# Antibody Fv mutations against a YHS domain-containing protein

The target was a YHS domain-containing protein from Actinomycetes.

Target sequence: MAHEHNHDHGHEHAHGGHSHTPAAAPGEELAQCPVMPGSMAVKAEAEAAGLVREYEGTTYYLCCDACAPMFDADPAQYVGA

Starting Fv, with the heavy and light chains each numbered sequentially: VH: QVQLQQSGAELMKPGASVKISCKATGYTSTNDFMEWVKQRPGHGLEWIGEILLGRGLAHYNEKFKGKATFTADKSSNTAYMQLSSLTSEDSAVYYCARSEYEDDIADFYWGQGTSVTVSS VL: DIKMTQSPSSMYASLGERVTITCKASQDIYGFLNWFQQKPGKSPKTLIYRTSNLADGVPSRFSGSGSGQDYSLTISSLEYEDMGIYYCLQDFRAPFTFGSGTKLEIK

Predicted complex (target, then binder):
Amino acid sequence: MAHEHNHDHGHEHAHGGHSHTPAAAPGEELAQCPVMPGSMAVKAEAEAAGLVREYEGTTYYLCCDACAPMFDADPAQYVGA
Amino acid sequence: QVQLQQSGAELMKPGASVKISCKATGYTSTNDFMEWVKQRPGHGLEWIGEILLGRGLAHYNEKFKGKATFTADKSSNTAYMQLSSLTSEDSAVYYCARSEYEDDIADFYWGQGTSVTVSS
Amino acid sequence: DIKMTQSPSSMYASLGERVTITCKASQDIYGFLNWFQQKPGKSPKTLIYRTSNLADGVPSRFSGSGSGQDYSLTISSLEYEDMGIYYCLQDFRAPFTFGSGTKLEIK
């Protein structure tokens, strides 16, 4: 199959390489939301809206305001993808 | 390549519940989603929601909250959608579709469809 | 919710003609746009994923392009087997939404 690296979509992709865990992210503009992994966060939008979180040394970008309280209540539930 | 086999057609009475299965064979991943889609004549295609198969994390289109419930059985590679409190508006063909998720690639593989007919 | 506006709703075209079908999203979907073909009584078949990637087994006369909010599917030379209904789907953010479809008929 023809294959192209780009900033990818909500049904995909890891950042962070092969050593273990990091979730796929579609390049520099987008990240997969850990709460709603079928949906993409726009990093700049998440930063502007206060939808960025640090947990155990990893940065997570949330796709919407509703995701923030869910992530904050139990981040471990969402990062084990 | 994944292949999806859905359960057979269902003739149902109003008020009943039905559970549709979607069995995957071939390569699978815990990061794959099973998508559920409804098709009625004159209504096009409607996304019902999805389930992240490895974690059982389900996400529903608001229009279908309370109507549809997703589950998955990892041991049998089978996803399920239950439709409750059936009405004639639930008469449709229902598809499962698996979105294969790997390094910058997503592709959709569709099941054959399950016809649900709710007698009035 | 991201609205997908697909056009035309139907069209007639001749064998060998170049056919273009479009979808416009109500916001940037960053290339998360897929195209499906559906023939009567059959399940949808994936043609294109992520804007421009040809799915396995799909003839090379099909291509996809676009960015931002504007996407298109092109059939370079229409064949009889290409008749059917074509749908776009954005899978950038839930709820995922389909275009309303384009019925393609050969005159």

All structures and binding effects described here were computed rather than measured and, however plausible, remain predictions.

## Heavy CDR-H3 and CDR-H2

The first trial made heavy A106T in CDR-H3, where the alanine had no stable contact with the target. Predicted binding was essentially unchanged, and the starting design remained the baseline. The pose moved, but the threonine found no lasting partner either.

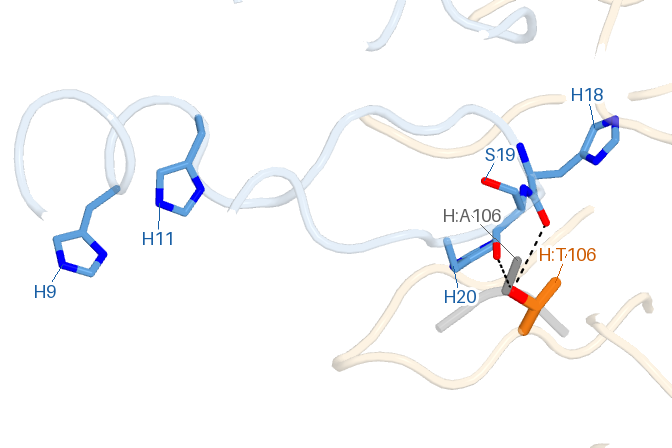
Heavy A106T near target His9, His11 and His18 to His20, with the old side chain in gray, the new one in orange and target residues in blue. Each close-up shows one of several predicted models, with close polar atoms joined by dashes; only those that persist from model to model count as bonds in the text.

The next trial combined heavy R55Y+I105K. Arg55 in CDR-H2 had hydrogen-bonded to the backbone of target Gln77 and Tyr78 and rested against Tyr78, while Ile105 had no steady partner. The variant ranked far worse and could not be placed reliably on the target. Tyrosine lacks arginine's multiple hydrogen-bond donors, which may have mattered, but the added lysine could also have contributed.

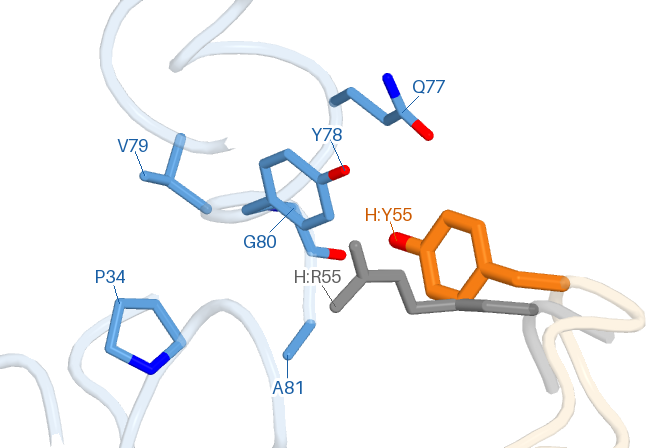
Heavy R55Y, overlaid on the baseline pose, with target Pro34 and Gln77 to Ala81.

## Light CDR-L3 and CDR-L1

Light R93E replaced an arginine that formed a salt bridge with target Glu45 and a hydrogen bond to the backbone of target Met40. Predicted affinity was much lower, and no dependable pose emerged. The charge reversal probably turned attraction to Glu45 into repulsion.

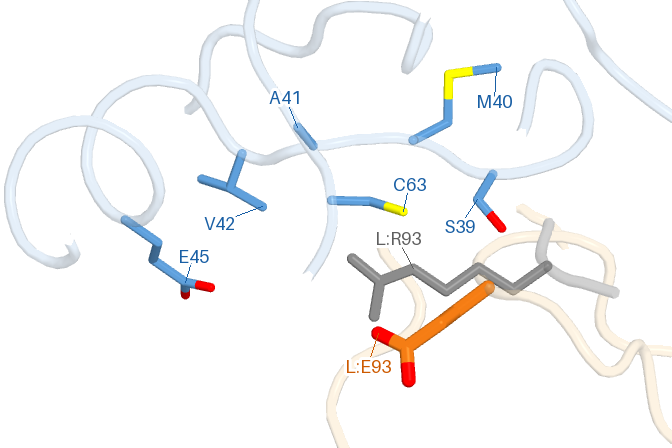
Light R93E with target Ser39 to Val42, Glu45 and Cys63.

At the neighboring position, light A94I enlarged a residue whose only contact was a backbone hydrogen bond to target Ser39. The modelled interaction got stronger, and this variant became the baseline. Ile94 kept the bond and added packing against target Met36 and Gly38, suggesting that the branched hydrophobic side chain filled space that alanine had left open. As the pose adjusted, light Arg93 settled against target Ser39 and heavy Arg55 stopped packing on target Tyr78.

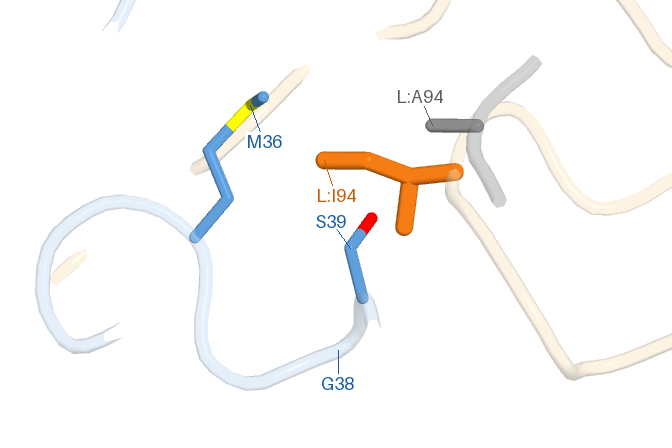
Light A94I with target Met36, Gly38 and Ser39.

Light Y30R+I94A restored that alanine, removing the side chain that lay against target Met36 and Gly38, and replaced a tyrosine that covered target Glu29, Leu30 and Val42. The pair was computed to be strongly unfavorable, with no credible pose. Because this variant differed from the starting design only by Y30R, the arginine was the likely cause of the lost pose. Even with Glu29 nearby, a positive charge seemed a poor substitute for a ring on leucine and valine.

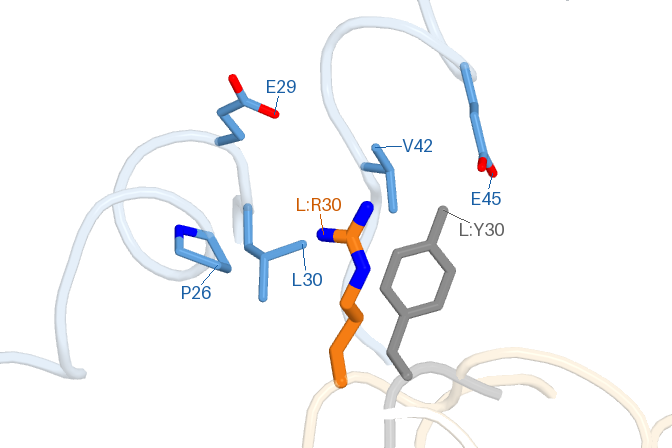
Light Y30R with target Pro26, Glu29, Leu30, Val42 and Glu45.

## Around the target's Val35 to Gly38 loop

In the baseline carrying light Ile94, heavy Glu50 hydrogen-bonded to the backbone of target Gly38, and heavy Tyr101 lay against target Gln32. Heavy E50S+Y101M changed both, and predicted binding was reduced. In the shifted pose, Ser50 had no stable contact and Met101 only grazed target His13 and Ala14. Serine was probably too short to reach the loop, although the two effects could not be separated.

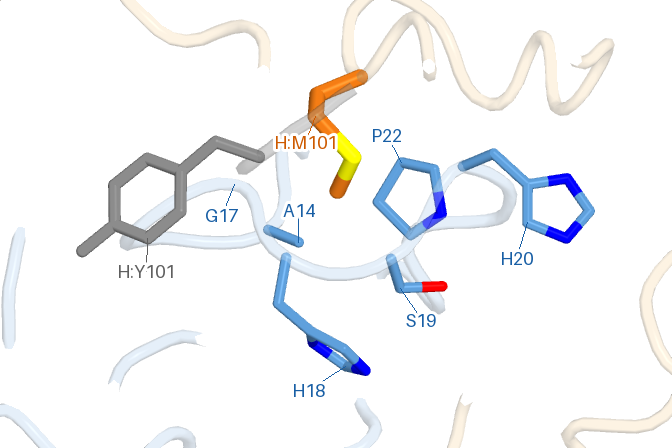
Heavy Y101M, with the baseline overlaid on the new pose, near target Ala14, Gly17 to His20 and Pro22.

Heavy H59Y altered a histidine that hydrogen-bonded to the backbone of target Val35 and packed against target Met36. It ranked about level with the baseline and was not retained. Tyr59 preserved both contacts and also reached target Pro37, but heavy Leu57 lost its contact with that proline as the pose moved. The gain and loss may have cancelled.

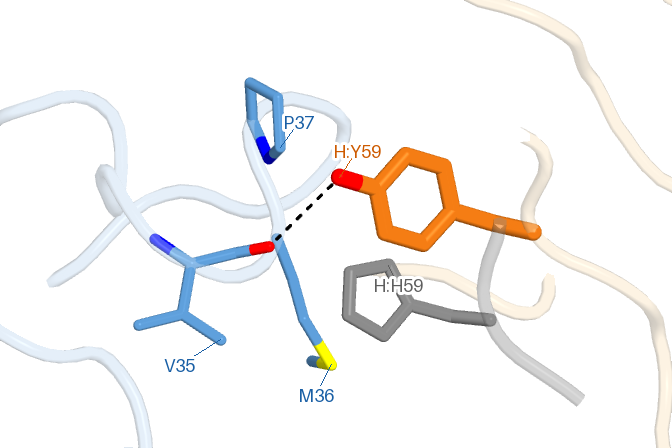
Heavy H59Y with target Val35, Met36 and Pro37.

The following trial was heavy L52S + light D91S, at residues that only brushed target Pro37 and Gly38, respectively. The modelled interaction got weaker. Ser52 lost its contact, whereas Ser91 remained marginally in touch with Gly38. The pose changed, bringing heavy Tyr101 onto Gly38 and taking heavy Leu57 off Pro37. Reduced hydrophobic cover for the proline was a possible reason, but neither mutation was tested alone.

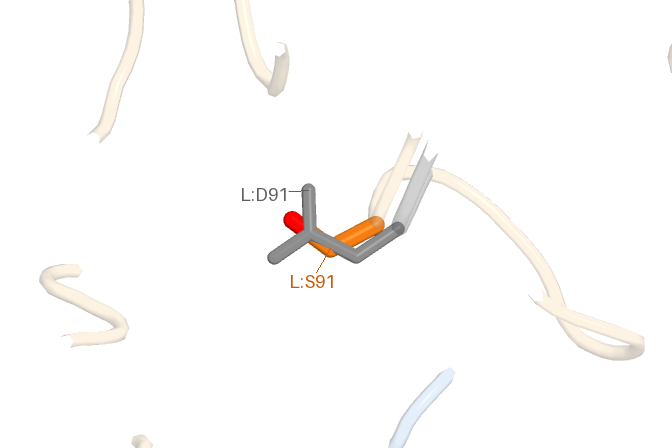
Light D91S, with no target residue close enough to be drawn.

Heavy M34I changed a CDR-H1 methionine that had no persistent target contact. The variant ranked worse. Ile34 likewise stayed clear of the target, so the contacts did not explain the result, though the pose shifted.

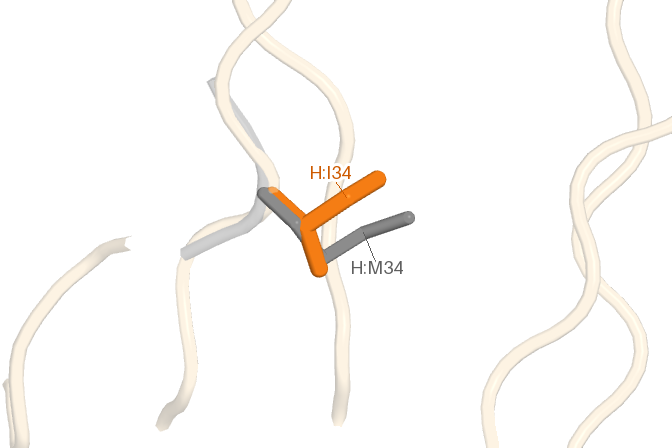
Heavy M34I, with the baseline overlaid on the new pose and no target residue close enough to be drawn.

Heavy F33L+Y101F replaced the phenylalanine that rested on target Pro37 and Gly38 and the tyrosine that lay against target Gln32. Predicted affinity was much higher, and both mutations joined light A94I in the baseline. In the altered pose, Leu33 packed against Pro37 alone and Phe101 scarcely reached Gln32. These sparser contacts did not account for the gain. Slightly smaller side chains may have let the loop seat better, but neither mutation could be credited individually.

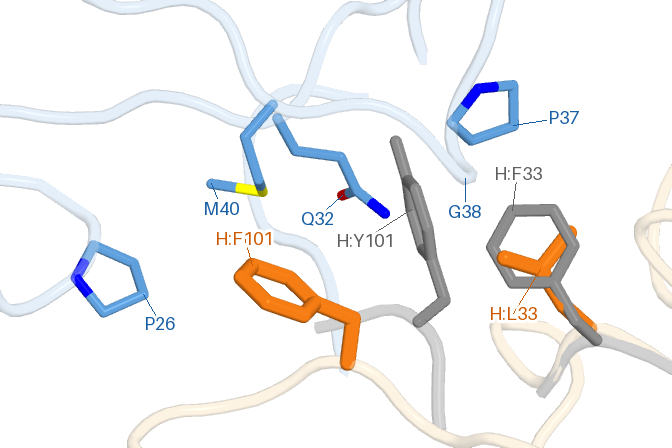
Heavy F33L+Y101F, with the preceding baseline overlaid on the new pose, near target Pro26, Gln32, Pro37, Gly38 and Met40.

## Charged and polar positions in CDR-H2 and CDR-L3

Heavy R55Y + light R93T removed two arginines. Heavy Arg55 by then hydrogen-bonded to the backbone of target Gln77, Tyr78 and Val79, while light Arg93 engaged target Ser39, Met40 and Glu45. Predicted binding was sharply reduced, and the complex had no well-defined pose. The likely cost was the loss of polar anchors in both chains, in unknown proportions.

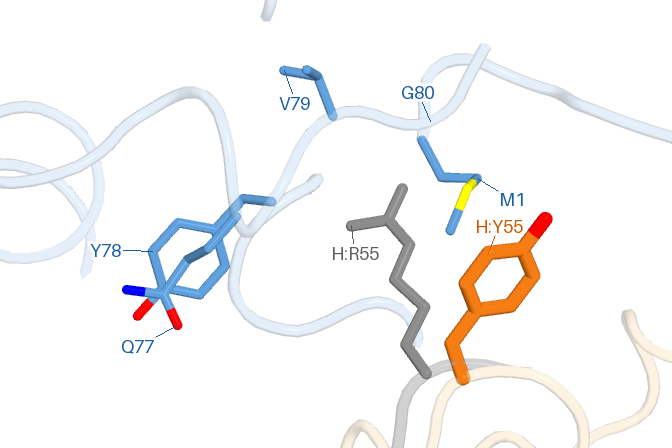
Heavy R55Y, overlaid on the baseline pose, with target Met1 and Gln77 to Gly80.

Heavy L52D put a negative charge in place of the leucine that lightly touched target Pro37. This was computed to be highly unfavorable, and no trustworthy pose was found. A carboxylate would be costly to shield from water beside a nonpolar proline ring, and it might also have been repelled by heavy Glu50. Together with the earlier serine variant, this suggested a preference for a hydrophobic residue.

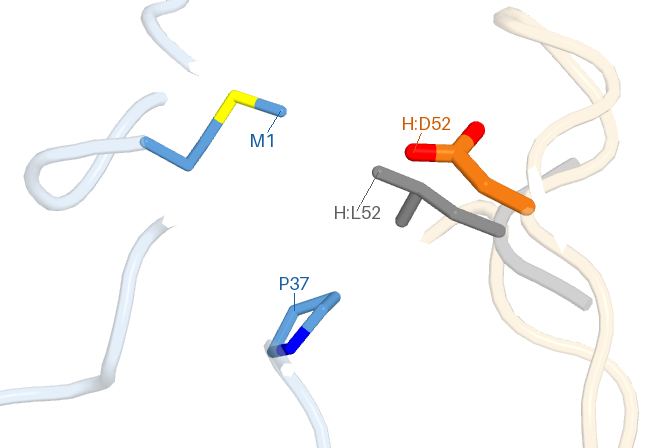
Heavy L52D, overlaid on the baseline pose, with target Met1 and Pro37.

Light D91N neutralized an aspartate in marginal contact with target Gly38. Predicted affinity stayed about the same, so the baseline was kept. Asn91 made the same faint contact, and a change in pose brought heavy Arg55 against target Gly80. The charge at light position 91 appeared dispensable.

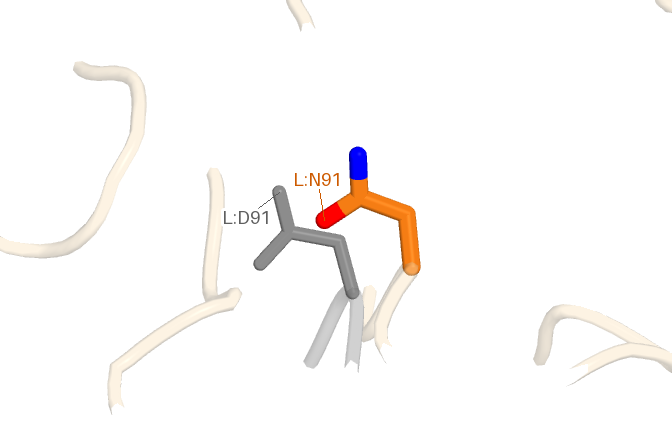
Light D91N, with no target residue close enough to be drawn.

## Packing near target Pro37 and Gly38

Light I94A+F96Y changed two residues that lay against target Gly38, with Ile94 also contacting target Met36 and Ser39. The modelled interaction got much weaker. Ala94 kept only its backbone bond to Ser39, while Tyr96 packed on Gly38 and hydrogen-bonded to its backbone.

In the rearranged pose, heavy Glu50 lost its own bond to Gly38, and heavy Arg55 lost its bond to target Tyr78. Heavy Leu57 moved from target Pro37 to Gln77, and heavy Phe101 came to rest on Pro37. Losing the isoleucine probably contributed, given the earlier A94I result, and the new hydroxyl may have displaced an existing bond rather than added one.

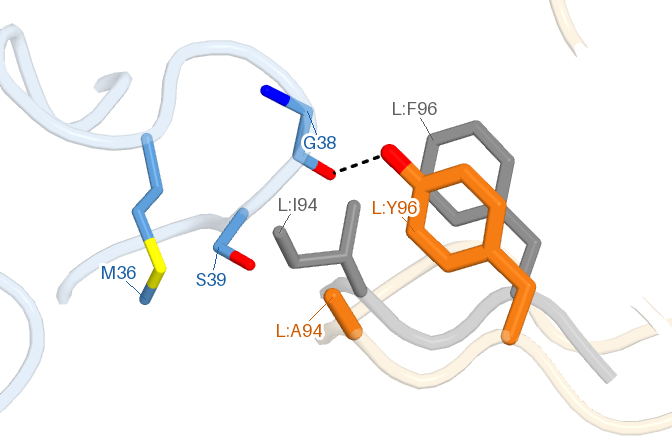
Light I94A+F96Y with target Met36, Gly38 and Ser39.

Heavy G54A added a methyl group at a CDR-H2 position without a steady target partner. The variant ranked neither clearly better nor worse and was set aside. Although the pose moved, the alanine also made no lasting contact.

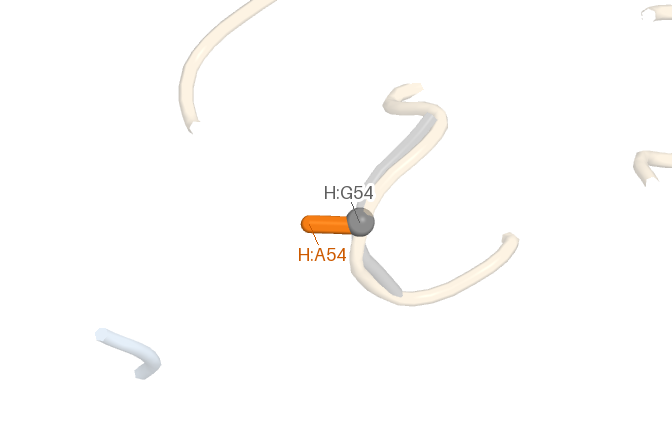
Heavy G54A, with the baseline overlaid on the new pose and no target residue close enough to be drawn.

Heavy L33W+D103S enlarged the leucine on target Pro37 and replaced an aspartate with no stable target contact. Predicted binding fell steeply, and no convincing pose was obtained. Tryptophan may have been too bulky for a site that had accommodated phenylalanine and leucine, though an effect of D103S could not be excluded.

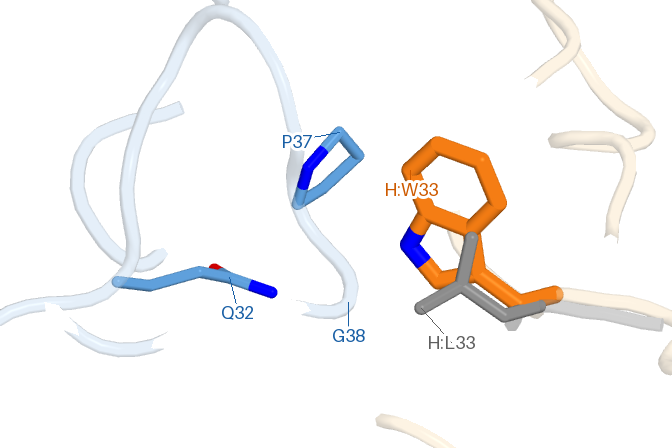
Heavy L33W, overlaid on the baseline pose, with target Gln32, Pro37 and Gly38.

## The interface as a whole

The best design carried heavy F33L+Y101F and light A94I. It ranked far better than the starting design, and its interface was predicted with moderate confidence.

Final sequence: VH: QVQLQQSGAELMKPGASVKISCKATGYTSTNDLMEWVKQRPGHGLEWIGEILLGRGLAHYNEKFKGKATFTADKSSNTAYMQLSSLTSEDSAVYYCARSEFEDDIADFYWGQGTSVTVSS VL: DIKMTQSPSSMYASLGERVTITCKASQDIYGFLNWFQQKPGKSPKTLIYRTSNLADGVPSRFSGSGSGQDYSLTISSLEYEDMGIYYCLQDFRIPFTFGSGTKLEIK

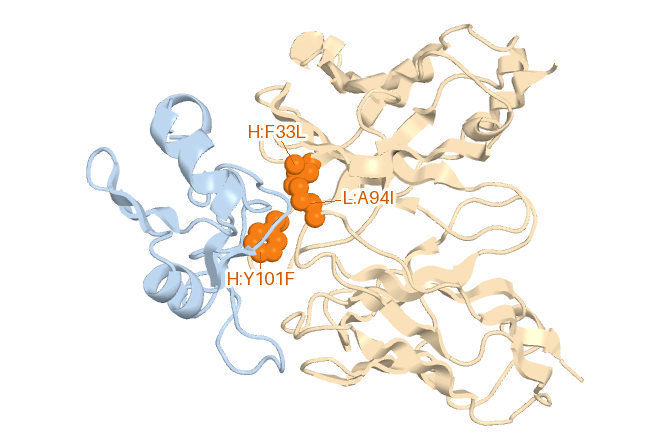
The whole final complex, with the target in pale blue, the binder in pale orange and side chains that differ from the start as orange spheres.

The predictions favored close, nonpolar packing around the target's Met36 to Gly38 loop. Isoleucine at light 94 was preferred to alanine, alongside light Phe96 on Gly38 and heavy Leu33 and Leu57 on Pro37, with heavy Leu52 nearby. Heavy Leu33 and Phe101 were supported only as a pair. Light Tyr30, Phe32 and Phe92 supplied aromatic cover for the patch formed by target Leu30, Met40 and Val42, although the two phenylalanines were never varied.

Among the polar contacts, the clearest predicted preference was for light Arg93 opposite target Glu45. Heavy Arg55 and Glu50, which bonded to the target backbone at Gln77 to Val79 and at Gly38, also appeared worth keeping, on evidence from combined mutations only. Heavy 59 accepted histidine or tyrosine, and light 91 aspartate or asparagine.

The models disfavored negative charge at light 93 or heavy 52, arginine at light 30 and isoleucine at heavy 34. Less certainly, they also argued against tryptophan at heavy 33 and tyrosine at heavy 55 or light 96.